The target was the molybdate/tungstate import ATP-binding protein WtpC from Methanocorpusculaceae.

Target sequence: MIEVTDLRHGVLSIPALSIPPGLTVVSGKNGAGKTTLLKICSGITLPDSGSVSIDGLSPRLQNVGYVSEFPDRHLLFPIVFEEIASSLRFAKIPQAKIEENVLQTAEEAGITHLLDRECRTLSGGEKMLVGITAAIVHDPVLLVLDEPDSHLDPETVEDLRSFIASRNISYVMWSSHSFSLRQKADFEVRL

Starting nanobody, numbered sequentially along the chain: QVQLQESGGGLVQSGGSLRLSCAASRNISIFFNMGWYRQAPGNQRELVASITGGGITKYVDSVKGRFTISRDIAENTVYLQMNSLNPEDTAVYYCKGELREDGLELGYWGKGTQVTVSS

Computed backbone of the complex, before any changes:
């Protein structure tokens, strides 16, 4: 369980929230605190007060993947392969294992053909797929997606959902305005 | 937190009846809306029937007159009585409960129960 306890940060106030394993869709109007909640649950932002735990541990002690709405701000490396490999290099995994994991994950995501491309040449949808692949290559316990579907057609959104579902990640928190995505969630939160 | 558990699915002949149950881990009066959804292979999940906290029911046209949603607050259970079943009713049936808590709207899904209607 992800447990949110006495959480306060700016206008966000959540006395108690328990998020079960599976896909959680977070919805609400812009400015309702969706991004703030996602960043706090991922450990990127410390709340003004209260706490979050992921299976009894602080988010900062957990393996968490975070994908922002604006993938250009998160794509740090010129070449797609290196962008995806970056978290594995940070974890000091041997080069041969890095190549194997990147190739396998890229194949599962359907982006093997993009690995040698420059990130700046990608479409918005392609950049989002690369960002998601980079966030999941190290097998996070929590994957956080902040409006990944804001500029994507519905078919691409369904492809993303299906790919993520195939990874058996313990917790996926996905903020979205999509009605059809909400109907495929295991849990829904509306701010 | 709330858990929902469906039961009562199975194999039935065309023209037969089944009663699905959705048991909740908390008092079902907390839900402002509860419903049954179904998903056949290759299709999107669709609403079948819903009941509000005030007892107002809704049904998709294809099940009107054949299916009845009801609840038993004492048993913490929502039911779907399915009569005059046909092969087109074959699907996984899911229970959903929606509640408001601490300024949030929360939606809980069950894991589903298989209903198979043979010709």
């Amino acid at each position: 369980m992800i447990e949110v306890t006495d959480l306060r940060h700016g206008v966000l106030s959540i006395p108690a929230l328990s998020i079960p394993p599976g896909l959680t869709v977070v919805s609400g109007k812009n400015g309702a605190g969706k991004t703030t909640l996602l960043k706090i649950c991922s450990g990127i932002t410390l709340p003004d007060s209260g706490s979050v735990s992921i299976d009894g541990l602080s988010p900062r002690l957990q393996n968490v993947g975070y994908v922002s709405e604006f993938p250009d701000r998160h794509l740090l490396f010129p070449i797609v392969f290196e962008e995806i490999a970056s978290s594995l290099r940070f974890a000091k995994i041997p080069q041969a294992k890095i190549e194997e994991n990147v190739l396998q994950t890229a194949e599962e995501a359907g982006i093997t053909h993009l690995l040698d491309r420059e990130c700046r040449t990608l479409s918005g949808g392609e950049k989002m797929l690369v960002g998601i692949t980079a966030a999941i290559v190290h097998d996070p316990v929590l994957l956080v997606l902040d409006e990944p579907d804001s500029h994507l057609d519905p078919e691409t959104v369904e492809d993303l959902r299906s790919f993520i579902a195939s990874r058996n990640i313990s917790y996926v928190m996905w903020s979205s305005h999509s009605f059809s995505l909400r109907q495929k969630a295991d849990f829904e939160v509306r701010l | 937190q709330v858990q929902l558990q469906e039961s009562g699915g199975g194999l039935v002949q065309s023209g037969g009846s089944l009663r699905l149950s959705c048991a909740a881990s908390r008092n079902i009066s907390i839900f402002f809306n509860m419903g049954w959804y179904r998903q056949a292979p290759g299709n999107q999940r669709e609403l079948v029937a819903s009941i509000t906290g005030g007892g107002i029911t809704k049904y998709v046209d294809s099940v009107k007159g054949r299916f009845t949603i009801s609840r038993d607050i004492a048993e913490n259970t929502v039911y779907l009585q399915m009569n005059s079943l046909n092969p087109e009713d074959t699907a996984v049936y899911y229970c959903k409960g929606e509640l408001r808590e601490d300024g949030l709207e929360l939606g809980y899904w069950g894991k589903g129960t298989q209903v198979t209607v043979s010709s």

All structures and binding effects described here were predicted by computation rather than measured.

## Candidate 1

Three swaps were made in the binder: Lys96 to Thr, Gly103 to Gln and Glu105 to Tyr. Lys96 had formed a salt bridge with target Glu188, Glu105 had backbone hydrogen bonding and packing with target Arg190, and Gly103 had no steady contact. The predicted interaction was weaker than that of the parent sequence, here the starting design. No reliable pose emerged, but losing the salt bridge may have contributed.

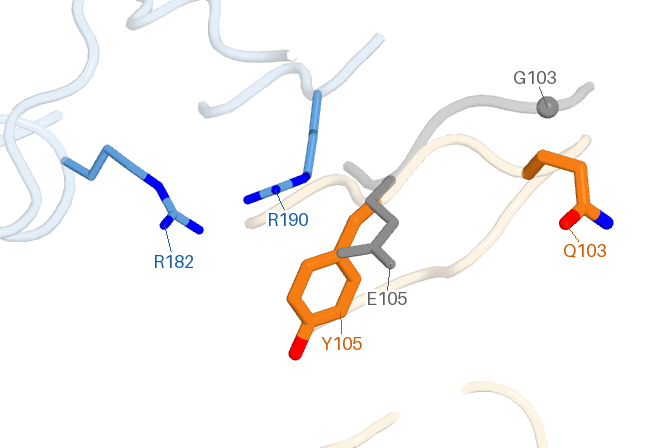
Glu105 to Tyr and Gly103 to Gln overlaid on the parent pose, with old side chains gray, new ones orange, and target Arg182 and Arg190 blue. Each close-up shows one of several predicted models, with close polar atoms joined by dashes; a bond that most other predictions lack is treated as absent in the text.

## Candidate 2

Leu106, which lay against target Leu17, Phe187 and Val189, went to Asp, and Gly107, whose backbone bonded to that of target Glu188, went to Phe. Predicted binding went down sharply. The binder could not be placed confidently, although a charge would probably suit that hydrophobic patch poorly.

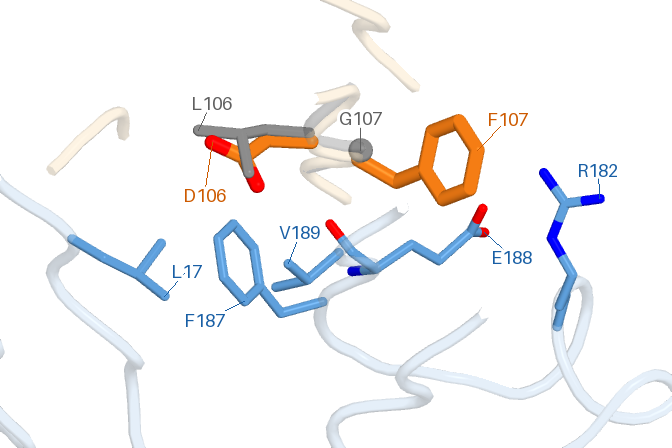
Leu106 to Asp and Gly107 to Phe on the parent pose, with target Leu17, Phe187, Glu188 and Val189.

## Candidate 3

Leu106 to Tyr and Tyr108 to Gly replaced both residues resting on target Phe187. Computed affinity fell steeply. The pose was uncertain; tyrosine may have crowded the leucine site, while glycine left no ring for packing.

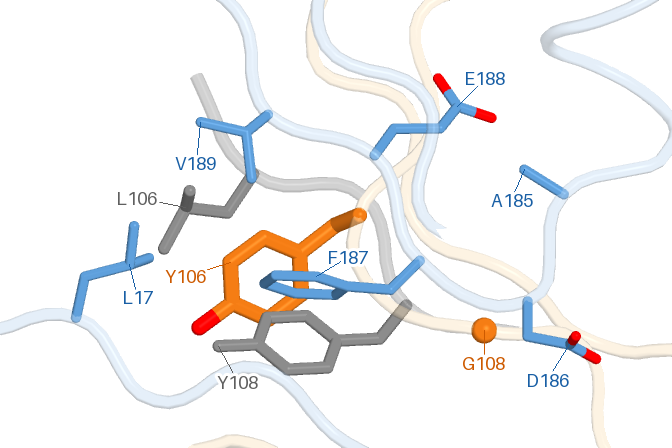
Leu106 to Tyr and Tyr108 to Gly on the parent pose, with target Leu17, Phe187 and Val189.

## Candidate 4

Lys96 to Met and Leu106 to Thr changed the partners of target Glu188 and the hydrophobic patch, respectively. The modelled interaction was far weaker than that of the parent sequence, with no dependable pose. Methionine cannot form a salt bridge and threonine offers less nonpolar surface, so either could have mattered.

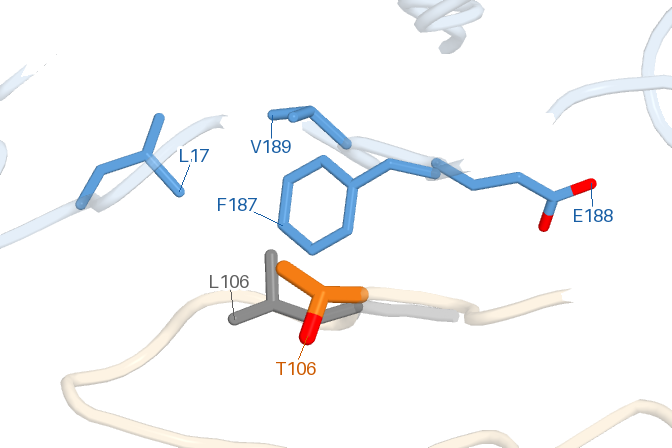
Leu106 to Thr, with target Leu17, Phe187 and Val189.

## Candidate 5

Asp102 to Asn and Tyr108 to Gln altered residues touching target Pro15 and Phe187, respectively. Predicted binding dropped greatly. New contacts could not be assigned, but polar glutamine was plausibly a poor substitute for an aromatic ring.

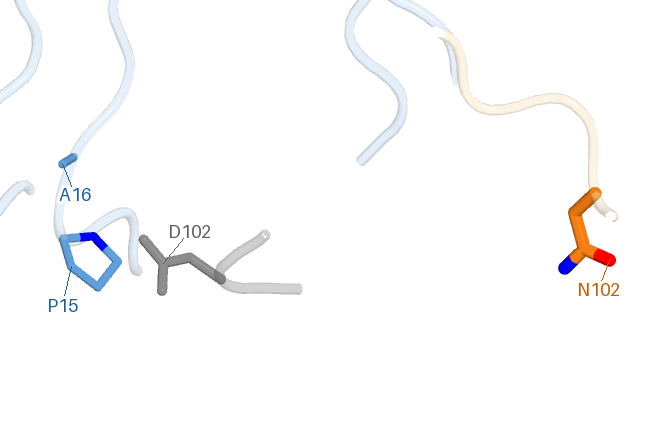
Asp102 to Asn on the parent pose, with target Pro15 and Ala16.

## Candidate 6

Leu104, in contact with target Leu17 and Leu191, went to Gln, and Glu105, paired with target Arg190, went to Asn. Expected affinity fell, and the pose was unresolved. Asparagine can still make backbone bonds, so the cost may have come from lost hydrophobic packing or negative charge.

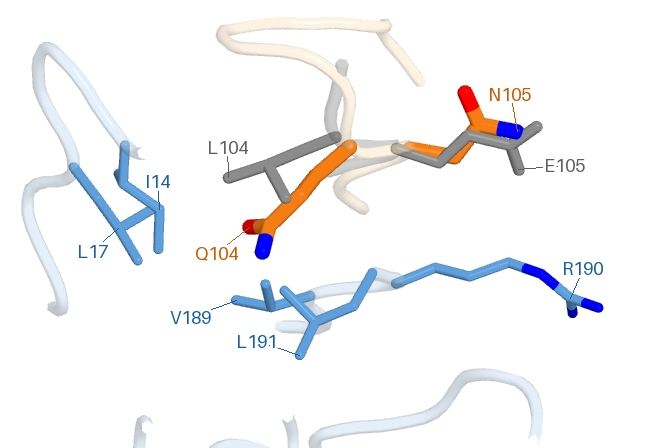
Leu104 to Gln and Glu105 to Asn on the parent pose, with target Leu17, Arg190 and Leu191.

## Candidate 7

Gly103 to Arg and Gly107 to Ser added side chains at a position without steady contacts and at the backbone partner of target Glu188. The computed interaction was much weaker than that of the parent sequence. No pose was trustworthy, though the loop may depend on glycine's small size or flexibility at 107.

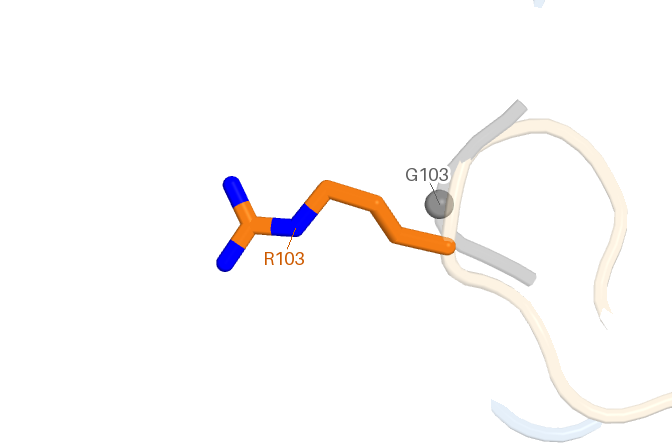
Gly103 to Arg on the parent pose, with no target residue near enough to draw.

## Candidate 8

The swaps were Ile56 to Ser, Asp102 to Pro and Gly103 to Asn; only Asp102 had steadily touched the target, at Pro15. Predicted binding went up, and this candidate became the parent sequence. Pro102 kept that contact, Asn103 hydrogen-bonded to the backbone of target Ser13, and Leu104 gained packing against target Ile14, while Ser56 made no lasting contact. The new bond and a proline-stiffened loop may both have helped, but no swap was isolated.

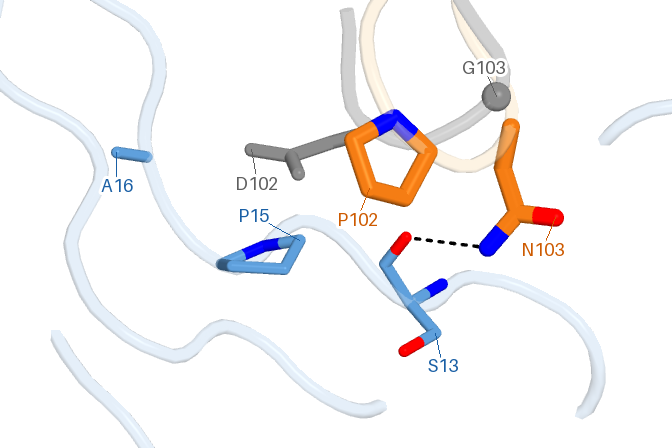
Asp102 to Pro and Gly103 to Asn, with target Ser13, Pro15 and Ala16.

## Candidate 9

Leu104, now against target Ile14 and Leu191, went to Ser, and Tyr108, against target Phe187, went to Trp. Modelled affinity fell markedly, without a reliable pose. Serine was probably too small and polar, and tryptophan may have been too bulky.

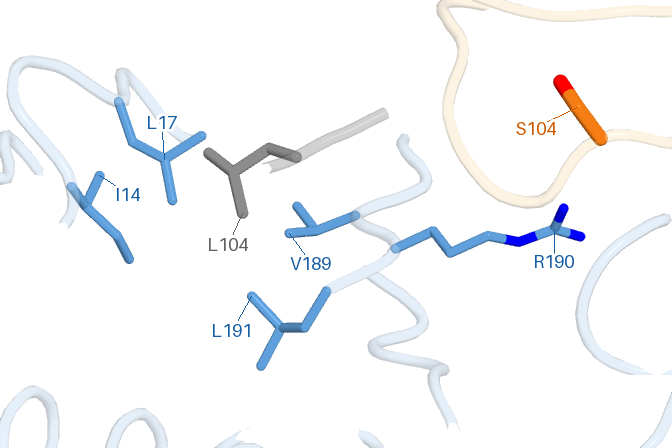
Leu104 to Ser on the parent pose, with target Ile14, Leu17 and Leu191.

## Candidate 10

Leu104 to Tyr and Leu106 to Tyr replaced the leucines covering target Ile14, Leu17, Phe187, Val189 and Leu191. The predicted interaction was far weaker than that of the parent sequence. Placement was uncertain, but this surface may prefer compact aliphatic groups to large, hydroxyl-bearing rings.

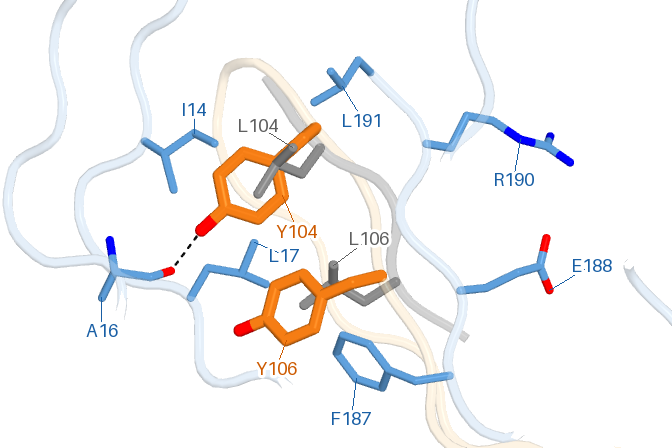
Leu104 to Tyr and Leu106 to Tyr, with target Ile14, Leu17, Phe187 and Leu191.

## Candidate 11

Met34 to Ser and Glu101 to Gln changed two residues lacking steady target contacts. Computed binding went up, and both swaps were carried forward. Gln101 only grazed target Ala16 and Ser34 had no stable partner, so the contacts did not explain the gain.

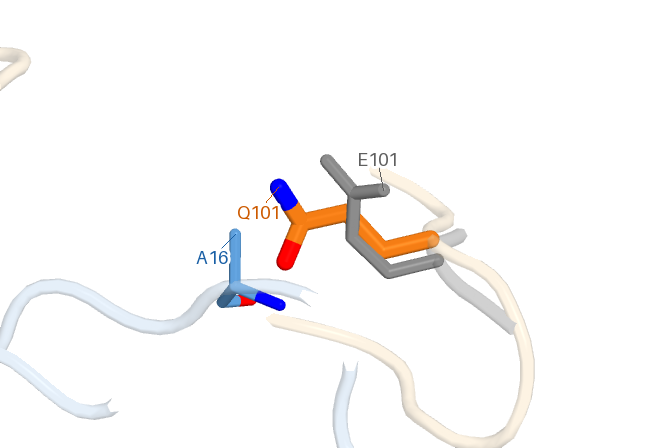
Glu101 to Gln, with target Ala16.

## Candidate 12

Gln101, which brushed target Ala16, went to Met, and Asn103, bonded to target Ser13, went back to Gly. Expected affinity fell sharply, leaving no credible pose. Removing the hydrogen-bonding amide at 103 was a plausible cause, although methionine may also have contributed.

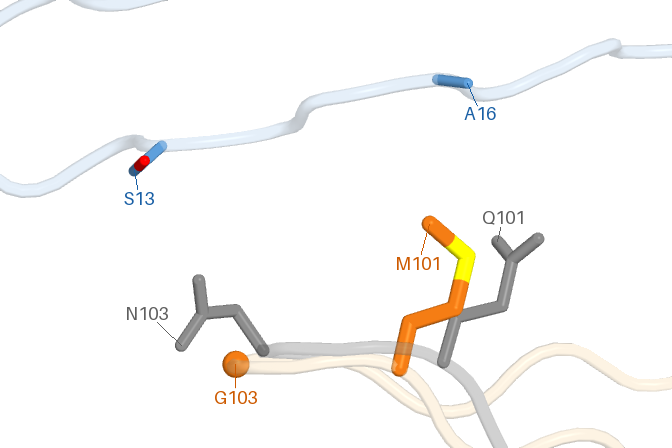
Gln101 to Met and Asn103 to Gly, with target Ser13 and Ala16.

## Candidate 13

Pro102 to Ile and Leu106 to Phe altered a now faint contact with target Pro15 and the packing against the hydrophobic patch. The modelled interaction was much weaker than that of the parent sequence. Contacts were unresolved; the loop may have lost rigidity, or the ring may have fitted poorly despite being nonpolar.

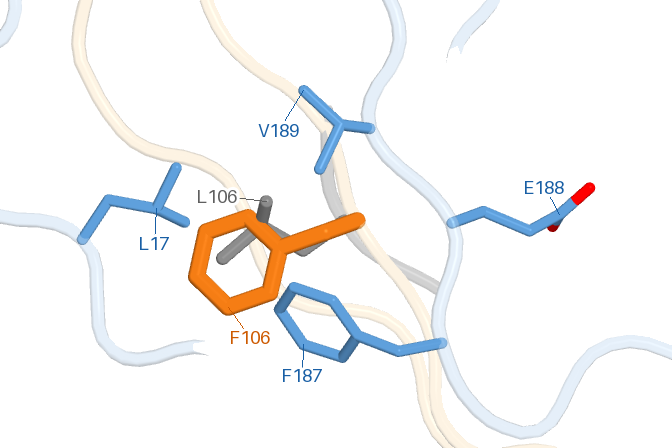
Leu106 to Phe, with target Leu17, Phe187 and Val189.

## Candidate 14

Glu105, which now had both a backbone bond and a salt bridge with target Arg190, went to Lys, and Leu106, on the hydrophobic patch, went to Met. Predicted binding went down steeply, with no settled pose. Lysine could have repelled the arginine, and flexible methionine may not have reproduced leucine's branched shape.

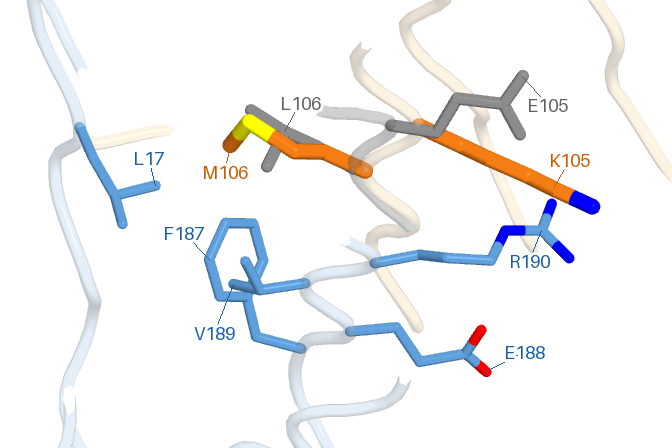
Glu105 to Lys and Leu106 to Met on the parent pose, with target Leu17, Phe187, Val189 and Arg190.

## Candidate 15

Asn103 to His and Gly107 to Met changed the hydrogen-bond partners of target Ser13 and Glu188. Computed affinity fell greatly. His103 lost the Ser13 bond and only skimmed target Arg190 and Leu191. Met107 kept its backbone bond and lay against target Glu188 and Arg190, but binder Lys96 lost its salt bridge, and binder Trp109 lost its backbone bond and packing with target Asp186. The added bulk may have displaced contacts worth more than those it made.

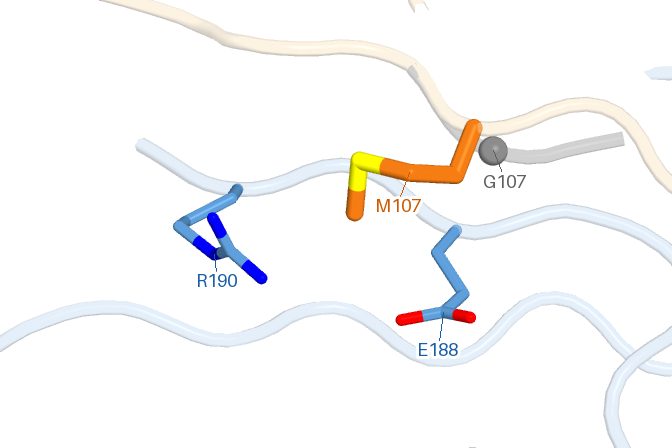
Gly107 to Met, with target Glu188 and Arg190.

## Candidate 16

Gly53 to Ser and Leu99 to Glu involved residues with no persistent target contact. The predicted interaction was stronger than that of the parent sequence, and both swaps were kept. Neither new residue engaged the target steadily. Binder Gln1 gained packing against target Pro20, but any link to the swaps was presumably indirect.

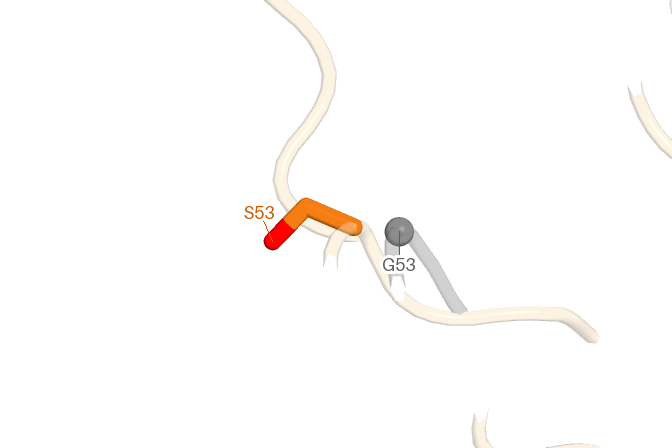
Gly53 to Ser, with no target residue near enough to draw.

## Candidate 17

The swaps were Glu98 to Met, Glu105 to Tyr and Gly107 to Val. Glu98 had no steady contact, whereas the others bonded to the backbones of target Arg190 and Glu188. Modelled binding went down sharply. No pose was reliable, but branched valine may have disturbed this backbone pairing.

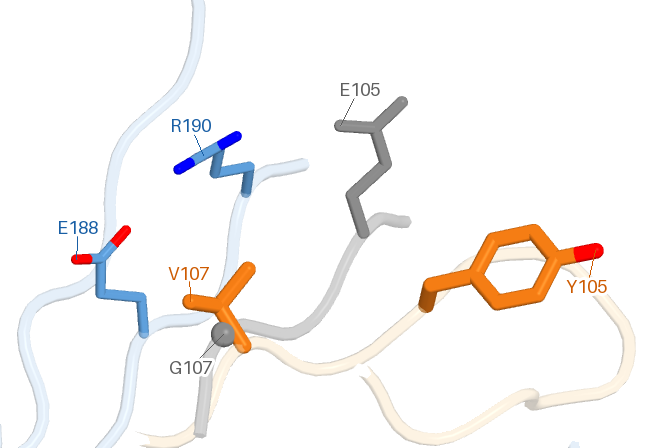
Glu105 to Tyr and Gly107 to Val on the parent pose, with target Glu188 and Arg190.

## Final design and target preferences

Candidate 16 was the best overall, with far better predicted binding than the start. It carried Met34 to Ser, Gly53 to Ser, Ile56 to Ser, Leu99 to Glu, Glu101 to Gln, Asp102 to Pro and Gly103 to Asn.

Final sequence: QVQLQESGGGLVQSGGSLRLSCAASRNISIFFNSGWYRQAPGNQRELVASITSGGSTKYVDSVKGRFTISRDIAENTVYLQMNSLNPEDTAVYYCKGEERQPNLELGYWGKGTQVTVSS

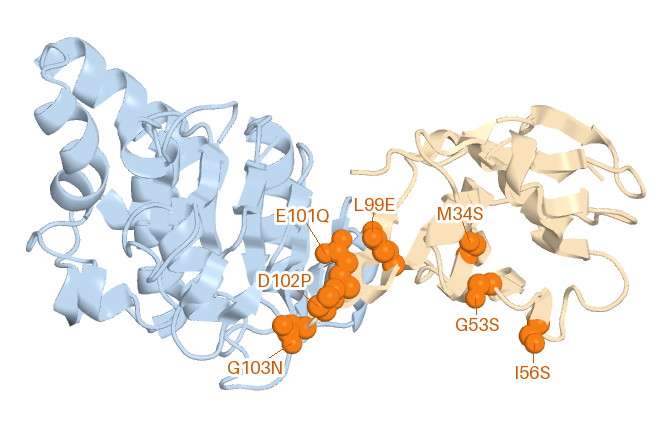
The final complex, with the target pale blue, the binder pale orange and side chains that differ from the start as orange spheres.

The final interface, predicted with moderate confidence, centred on the binder's CDR3 loop, where Glu105 and Gly107 paired with the backbone of target Arg190 and Glu188. In the binder's framework, Trp109 hydrogen-bonded to target Asp186 and Glu188, Lys111 formed a salt bridge with target Asp186, and Arg45 engaged target Gln183.

The predictions favored leucines at binder positions 104 and 106 for the hydrophobic surface, glycine at 107, and tyrosine at 108 against target Phe187. Around this core, they favored lysine at 96 opposite target Glu188, glutamate at 105 beside target Arg190, and proline at 102 with asparagine at 103 reaching target Ser13. Because swaps always came in groups, each preference remained an inference. Predicted gains came from changes beside or away from the core, and the patterns to avoid were polar or aromatic replacements for the leucines, any side chain at 107, replacement of Tyr108, and loss or reversal of charge at 96 or 105.